Scientist: A glutamate on one helix of this target, an antibiotic biosynthesis monooxygenase-like protein from Sphingomonadales, is ringed by side chains from an antibody Fv. What suits the surface around it?

The target is: MSYTVFATIPVKKEHMDAACNAVAAIVPATRGEEGCIAFEPRRAADGSSTIMIFEEWADRDAFDFHHAQDYTKDVFAKYENWLQSAPELVEVKALEG

The starting Fv is: VH: QVQLQESGPGLVKPSETLSLTCTVSGFSDDFYFYHWVRQAPGKGLEWLGVIFNSIFENYNTPFTSRLTISVDTSKNQFSLKLSSVTAADTAVYYCARRIFEDRHHWGQGTLVTVSS VL: EIVLTQSPDFQSVTPKEKVTITCRASQSIEDLYHWYQQKPDQSPKLLIKHEEELGSGIPSRFSGSGSGTDFTLTINSLEAEDAATYYCQQTVDSPYTFGQGTKLEIK

Predicted starting complex, target first:
Amino acid sequence: MSYTVFATIPVKKEHMDAACNAVAAIVPATRGEEGCIAFEPRRAADGSSTIMIFEEWADRDAFDFHHAQDYTKDVFAKYENWLQSAPELVEVKALEG
Amino acid sequence: QVQLQESGPGLVKPSETLSLTCTVSGFSDDFYFYHWVRQAPGKGLEWLGVIFNSIFENYNTPFTSRLTISVDTSKNQFSLKLSSVTAADTAVYYCARRIFEDRHHWGQGTLVTVSS
Amino acid sequence: EIVLTQSPDFQSVTPKEKVTITCRASQSIEDLYHWYQQKPDQSPKLLIKHEEELGSGIPSRFSGSGSGTDFTLTINSLEAEDAATYYCQQTVDSPYTFGQGTKLEIK
Repeated sequence: MSYTVFATIPVKKEHMDAACNAVAAIVPATRGEEGCIAFEPRRAADGSSTIMIFEEWADRDAFDFHHAQDYTKDVFAKYENWLQSAPELVEVKALEG
Repeated sequence: QVQLQESGPGLVKPSETLSLTCTVSGFSDDFYFYHWVRQAPGKGLEWLGVIFNSIFENYNTPFTSRLTISVDTSKNQFSLKLSSVTAADTAVYYCARRIFEDRHHWGQGTLVTVSS
Repeated sequence: EIVLTQSPDFQSVTPKEKVTITCRASQSIEDLYHWYQQKPDQSPKLLIKHEEELGSGIPSRFSGSGSGTDFTLTINSLEAEDAATYYCQQTVDSPYTFGQGTKLEIK
């Protein structure tokens, strides 16, 4: 079974554009990972400075592989200073039907 | 009140693994970015590494082959393991929680001595 | 890796004097830095965080300033309790390095 998560990342307003650019910059490499089924970052449409990412991975090992990559680690190192509040990661499962 | 407390053996023999645990207690909304910092006697502060849940960790360059930081979010604990220690690893070890508010919490520190 | 160099390494000071400690970064860290105070046998205490903001409960005689690569910690009208070692830390990118420290002693 795949490992599917919704990530919600609250960012300080003054850092929002930089944070979005940093996440966008890793999309091609992330989607090129063998175990990446989906990696779809979005920014909130309501004007809040929140990044939301729909992610689907072949398994938990694929998720861990992604987070071990230098390009991903570079984003996390910057995010510690940019975050407004704690991110939320919620594991989800597909609805049948 | 959020509190951080380091625990582990105060004496470790050369070539063995130094193992410490930081327990986070008191009111806390989330696990976040947790850091380990050490200070050799009479010396300055040395940043060792950081962990964010089971997702992200990073280590200071000299330690990448010897240092592992891990977390158990169900127990509000995070741990440090430093392998192949020498006398140069004798230090006070601090755990710290760095957050986006002005709530930078440091433990009291624990002295680990590496000696035969 | 970003290297932080503090100046001076040591300073003997008289109460009520103005004291300035500098920190120079090997590359721009913007305003993403902390200043810590450490008294003997104690854990470090945050004085200044990002953008020159005082930490919780820190007296107003402490202030930070600077941009880019050069940063200062200023103590206006030094008090005896300010005898300690002071460290800068950059928070821009991992590894989050510290300066080597500046020790202040009271005459």

Colleague: All structures and effects here come from computation, with none measured by experiment. Numbering is sequential along each chain. Binder residues carry VH or VL, and the others belong to the target. We compare each design with the baseline, the best one so far.

Scientist: Is the VH F56→D design a poorer binder than the starting Fv?

Colleague: Yes, it is predicted to be poorer. In CDR-H2, the phenylalanine rests against K73 and F76. Aspartate keeps F76 and trades K73 for H67, but a small, charged group probably makes a poor neighbour for that aromatic patch. Phenylalanine stays.

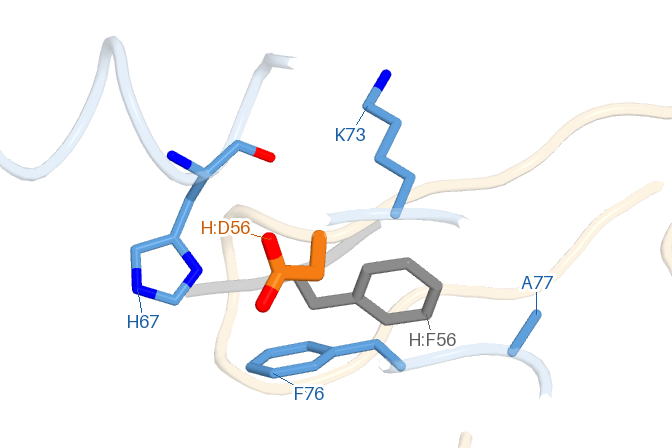
VH F56→D near target H67, K73, F76 and A77, with the old side chain gray, the new one orange and target residues blue. These views use one predicted model apiece and draw its polar contacts as dashes; some don't hold up in repeat predictions, and the text doesn't count them.

Scientist: Is it true, as a labmate thinks, that VH R98→V binds more poorly than the baseline?

Colleague: Yes, the prediction agrees. This CDR-H3 arginine forms a salt bridge with E80, the ringed glutamate, and a hydrogen bond to N81. Valine is short and uncharged and only grazes E80, so losing those polar links is the likely cost. We keep arginine.

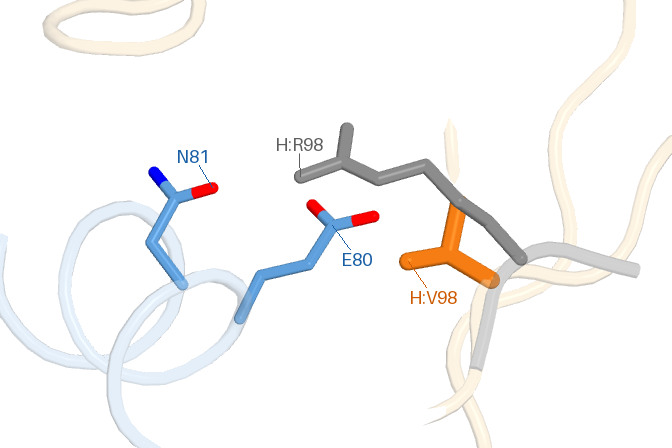
VH R98→V beside target E80 and N81.

Scientist: Does VL Y96→F make this a better binder?

Colleague: No, predicted binding is about the same. The CDR-L3 tyrosine hydrogen-bonds to E80 and the backbone of A77. Phenylalanine lacks the hydroxyl and simply lies against A77. Those bonds may be worth little, or shifts elsewhere may compensate. The baseline stands.

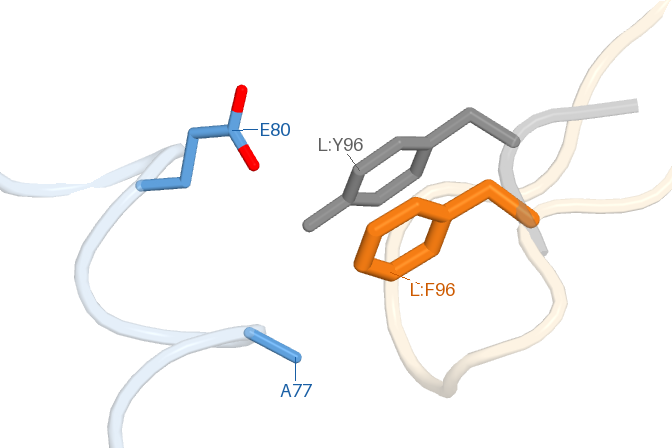
VL Y96→F beside target A77 and E80.

Scientist: Is VL Y96→R a poorer binder than the baseline?

Colleague: No, it is a better one in the model. Arginine keeps the bond to the A77 backbone, leans on that residue, and turns the hydrogen bond with E80 into a salt bridge. Since removing the hydroxyl changes little, the gain plausibly comes from pairing opposite charges. This becomes the baseline.

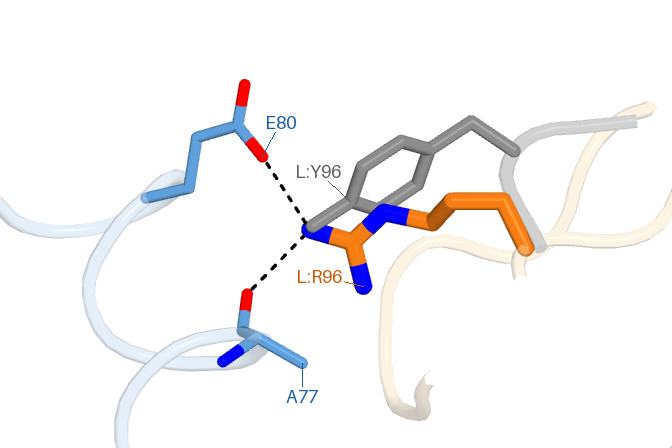
VL Y96→R beside target A77 and E80.

Scientist: Would you agree with a suggestion that VL S94→A weakens binding?

Colleague: Yes, weaker binding is predicted. This CDR-L3 serine only brushes A77, and alanine has no lasting contact with the target. So faint a contact hardly explains the drop, but serine stays.

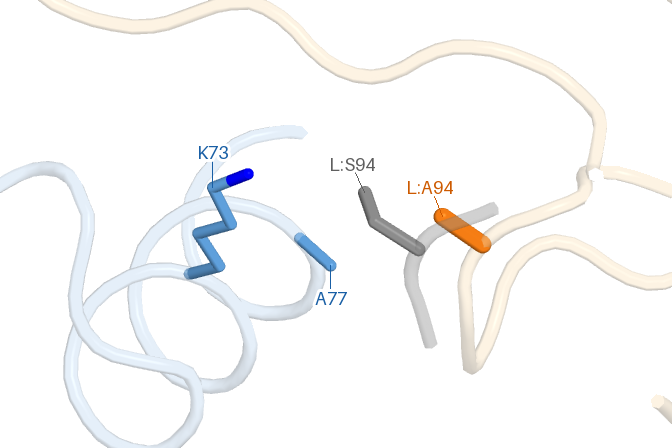
VL S94→A near target K73 and A77.

Scientist: Does VL V92→Y improve the binder?

Colleague: No, computed binding is much the same. At this CDR-L3 position both side chains lie against K78, and the larger ring finds no additional partner. The baseline keeps valine.

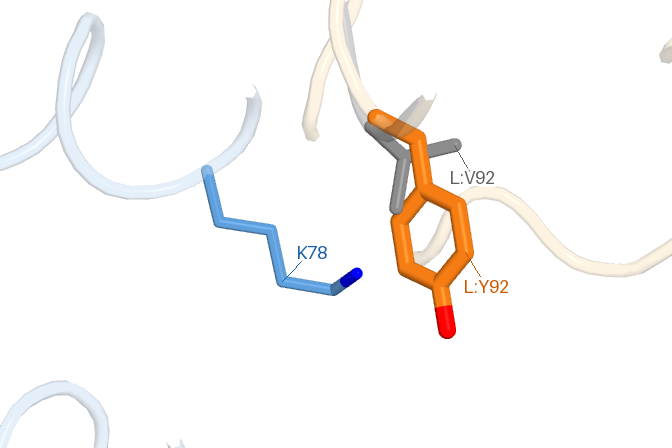
VL V92→Y beside target K78.

Scientist: Is the VL T91→V design a poorer binder?

Colleague: No, it is predicted to be equivalent. This CDR-L3 threonine hydrogen-bonds to N81 through both backbone and side chain. Valine, similar in shape, keeps the backbone bond and nestles against N81, which may make up for the missing hydroxyl. We stay with threonine.

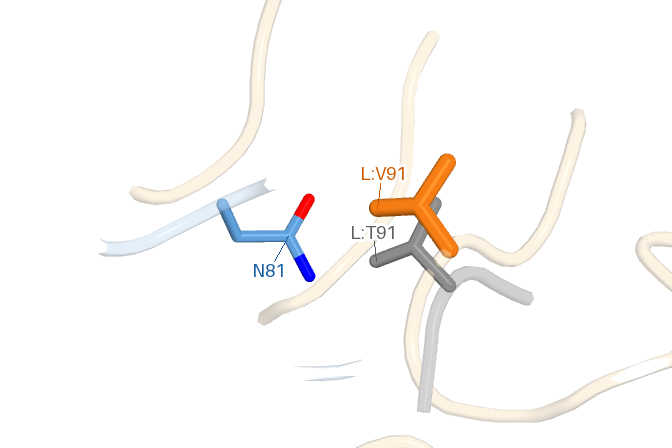
VL T91→V beside target N81.

Scientist: Someone suggests VH F100→L binds less well than the baseline. What is your opinion?

Colleague: The model supports that. The CDR-H3 phenylalanine stretches along Q84, S85 and A86 in a target loop. Leucine touches L83 and Q84 but leaves the other two. A broad, flat ring seems to cover this loop better than a branched side chain, so phenylalanine remains.

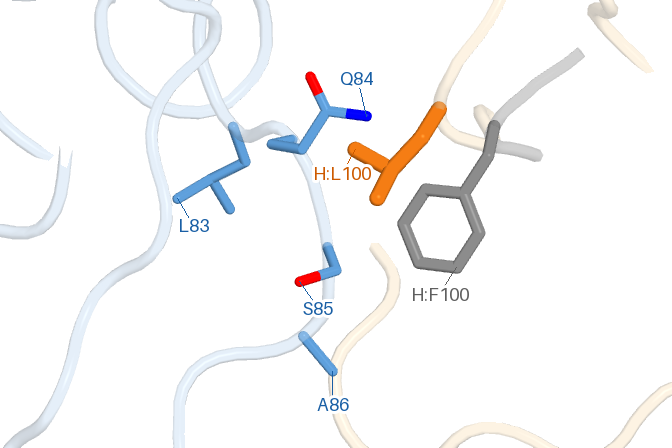
VH F100→L along target L83, Q84, S85 and A86.

Scientist: Does VL D93→K make a better binder?

Colleague: Yes, it is predicted to. The CDR-L3 aspartate sits close to D74, another negative charge. Lysine settles against D74, while neighbouring VL S94 gains a contact with K73 and a backbone hydrogen bond to D74. Relief of the repulsion probably helps outweigh a few losses, including the bond from VL R96 to A77. Lysine joins the baseline.

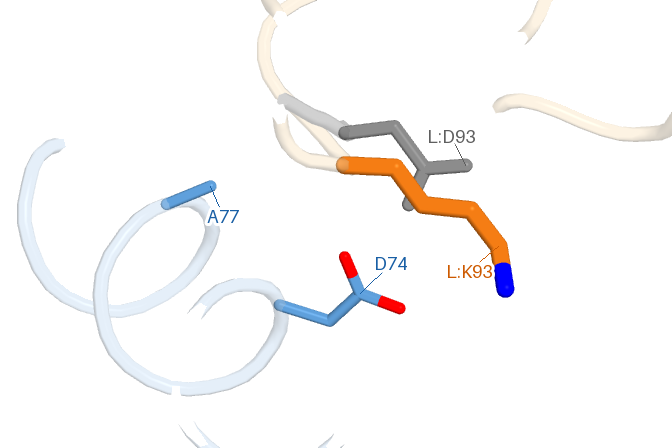
VL D93→K near target D74 and A77.

Scientist: Is a design with both VH F31→K and VL V92→Y a poorer binder?

Colleague: No, it is computed to be better. The CDR-H1 phenylalanine has no stable contact, whereas lysine reaches A86. Tyrosine keeps valine's contact with K78 and adds a backbone hydrogen bond to it. Elsewhere, VH D102 gains a salt bridge with K12, and VL E30 loses one with K78. Tyrosine alone makes no difference on an earlier baseline, but its neighbour has since changed, so neither mutation can take sole credit. Both carry forward.

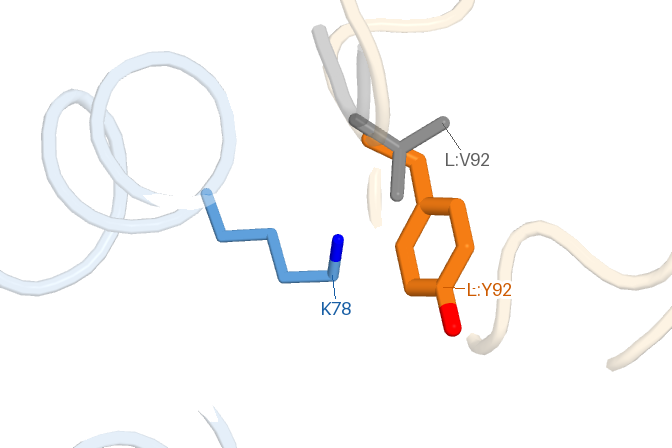
VL V92→Y beside target K78.

Scientist: Is it true that VH D102→N together with VL T91→H binds more poorly?

Colleague: Yes, according to the prediction. In CDR-H3, asparagine gives up the salt bridge with K12 and only skims K12 and N81. Histidine keeps the backbone bond to N81 but loses threonine's side-chain bond. Valine's tolerance at VL 91 makes the lost charge a suspect, though histidine's bulk could also matter. Neither mutation is kept.

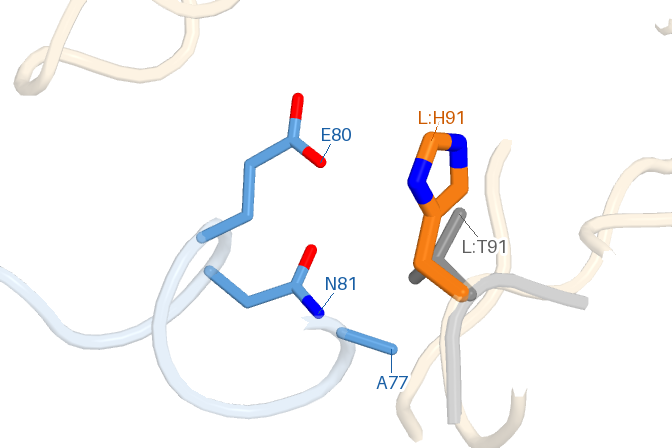
VL T91→H near target A77, E80 and N81.

Scientist: Does VL R96→M improve binding?

Colleague: No, it worsens predicted binding. Methionine is long and flexible and still touches A77, but it cannot form the salt bridge with E80. Together with the tyrosine and phenylalanine designs, this suggests that positive charge is what sets arginine apart. Arginine stays.

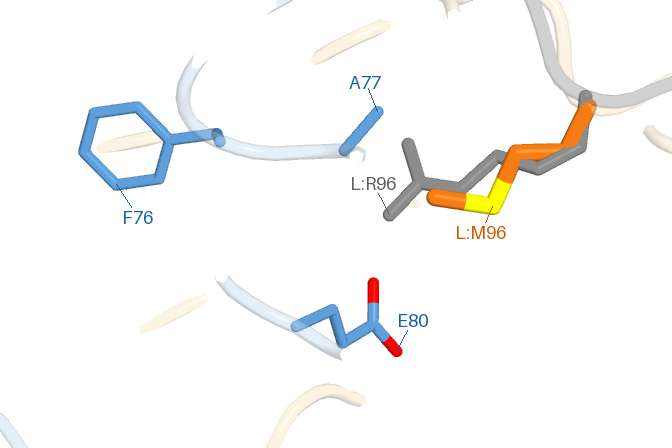
VL R96→M near target F76, A77 and E80.

Scientist: Is VL L32→R a poorer binder than the baseline?

Colleague: Yes, far poorer in the model. This CDR-L1 leucine fits against K78, N81 and W82, while arginine makes only glancing contact with H15, N81 and W82. VH R98 and VH F100 also lose some packing. The spot probably needs a compact hydrophobic group, and a positive charge near K78 may add to the penalty. We keep leucine.

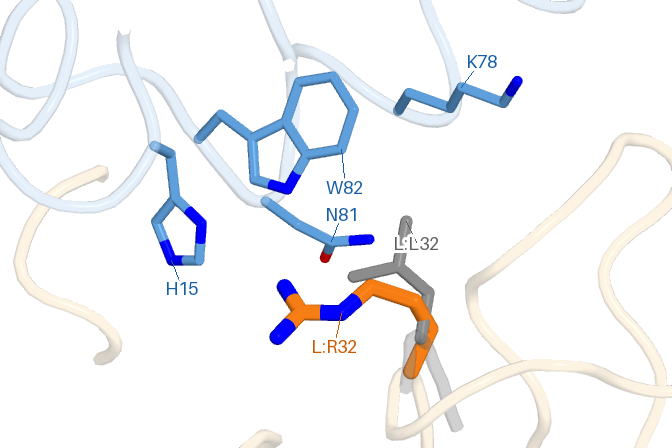
VL L32→R among target H15, K78, N81 and W82.

Scientist: My labmate expects VH R98→V combined with VL S94→A to bind less well. Do you?

Colleague: Yes, that is the computed result. Valine loses arginine's hydrogen bond to N81 and scarcely reaches E80. Alanine still touches K73, but the backbone bond to D74 disappears. Each mutation is unfavourable alone on an earlier baseline, so both may contribute. The baseline is unchanged.

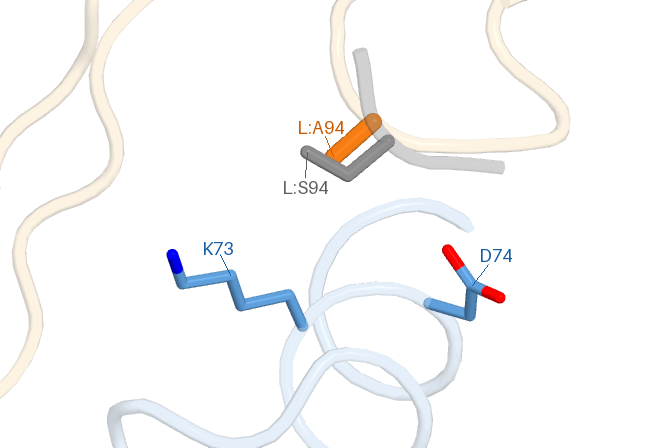
VL S94→A beside target K73 and D74.

Scientist: Does VL K93→H make this a better binder?

Colleague: No, a worse one is predicted. Histidine forms a hydrogen bond to D74, where lysine rests against it. Histidine is mostly uncharged at neutral pH, however, so the new bond may be worth less than lysine's attraction to the acid. That also fits aspartate doing less well here. Lysine stays.

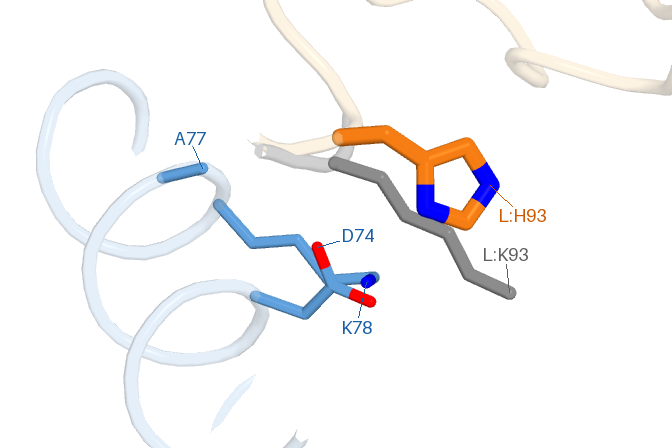
VL K93→H near target D74, A77 and K78.

Scientist: Which design is best overall?

Colleague: The one carrying VH F31→K, VL V92→Y, VL D93→K and VL Y96→R. It is predicted to bind far better than the starting Fv, and its interface is modelled with confidence.

Its sequence is: VH: QVQLQESGPGLVKPSETLSLTCTVSGFSDDKYFYHWVRQAPGKGLEWLGVIFNSIFENYNTPFTSRLTISVDTSKNQFSLKLSSVTAADTAVYYCARRIFEDRHHWGQGTLVTVSS VL: EIVLTQSPDFQSVTPKEKVTITCRASQSIEDLYHWYQQKPDQSPKLLIKHEEELGSGIPSRFSGSGSGTDFTLTINSLEAEDAATYYCQQTYKSPRTFGQGTKLEIK

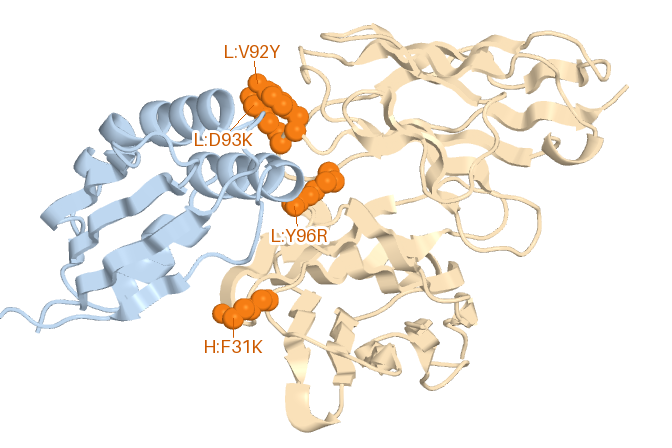
The whole final complex, with the target pale blue, the binder pale orange and side chains that differ from the start as orange spheres.

Scientist: So what does this target want from a binder?

Colleague: The predictions favour positive side chains facing the acids of its helical surface: arginine at VL 96 for E80, arginine at VH 98 beside E80 and N81, and lysine at VL 93 for D74. Around them, they favour leucine at VL 32 against W82, and aromatic rings at VH 56 by F76 and VH 100 along the loop from L83 to A86. Serine is preferred to alanine at VL 94.

Lysine at VH 31 and tyrosine at VL 92 are supported as a pair, and aspartate at VH 102 probably helps by meeting K12. VL 91 accepts threonine or valine. The changes to avoid are putting an acid beside D74, removing the positive charges near E80, shrinking the rings at VH 56 and VH 100, and placing charge at the hydrophobic contacts, especially arginine at VL 32.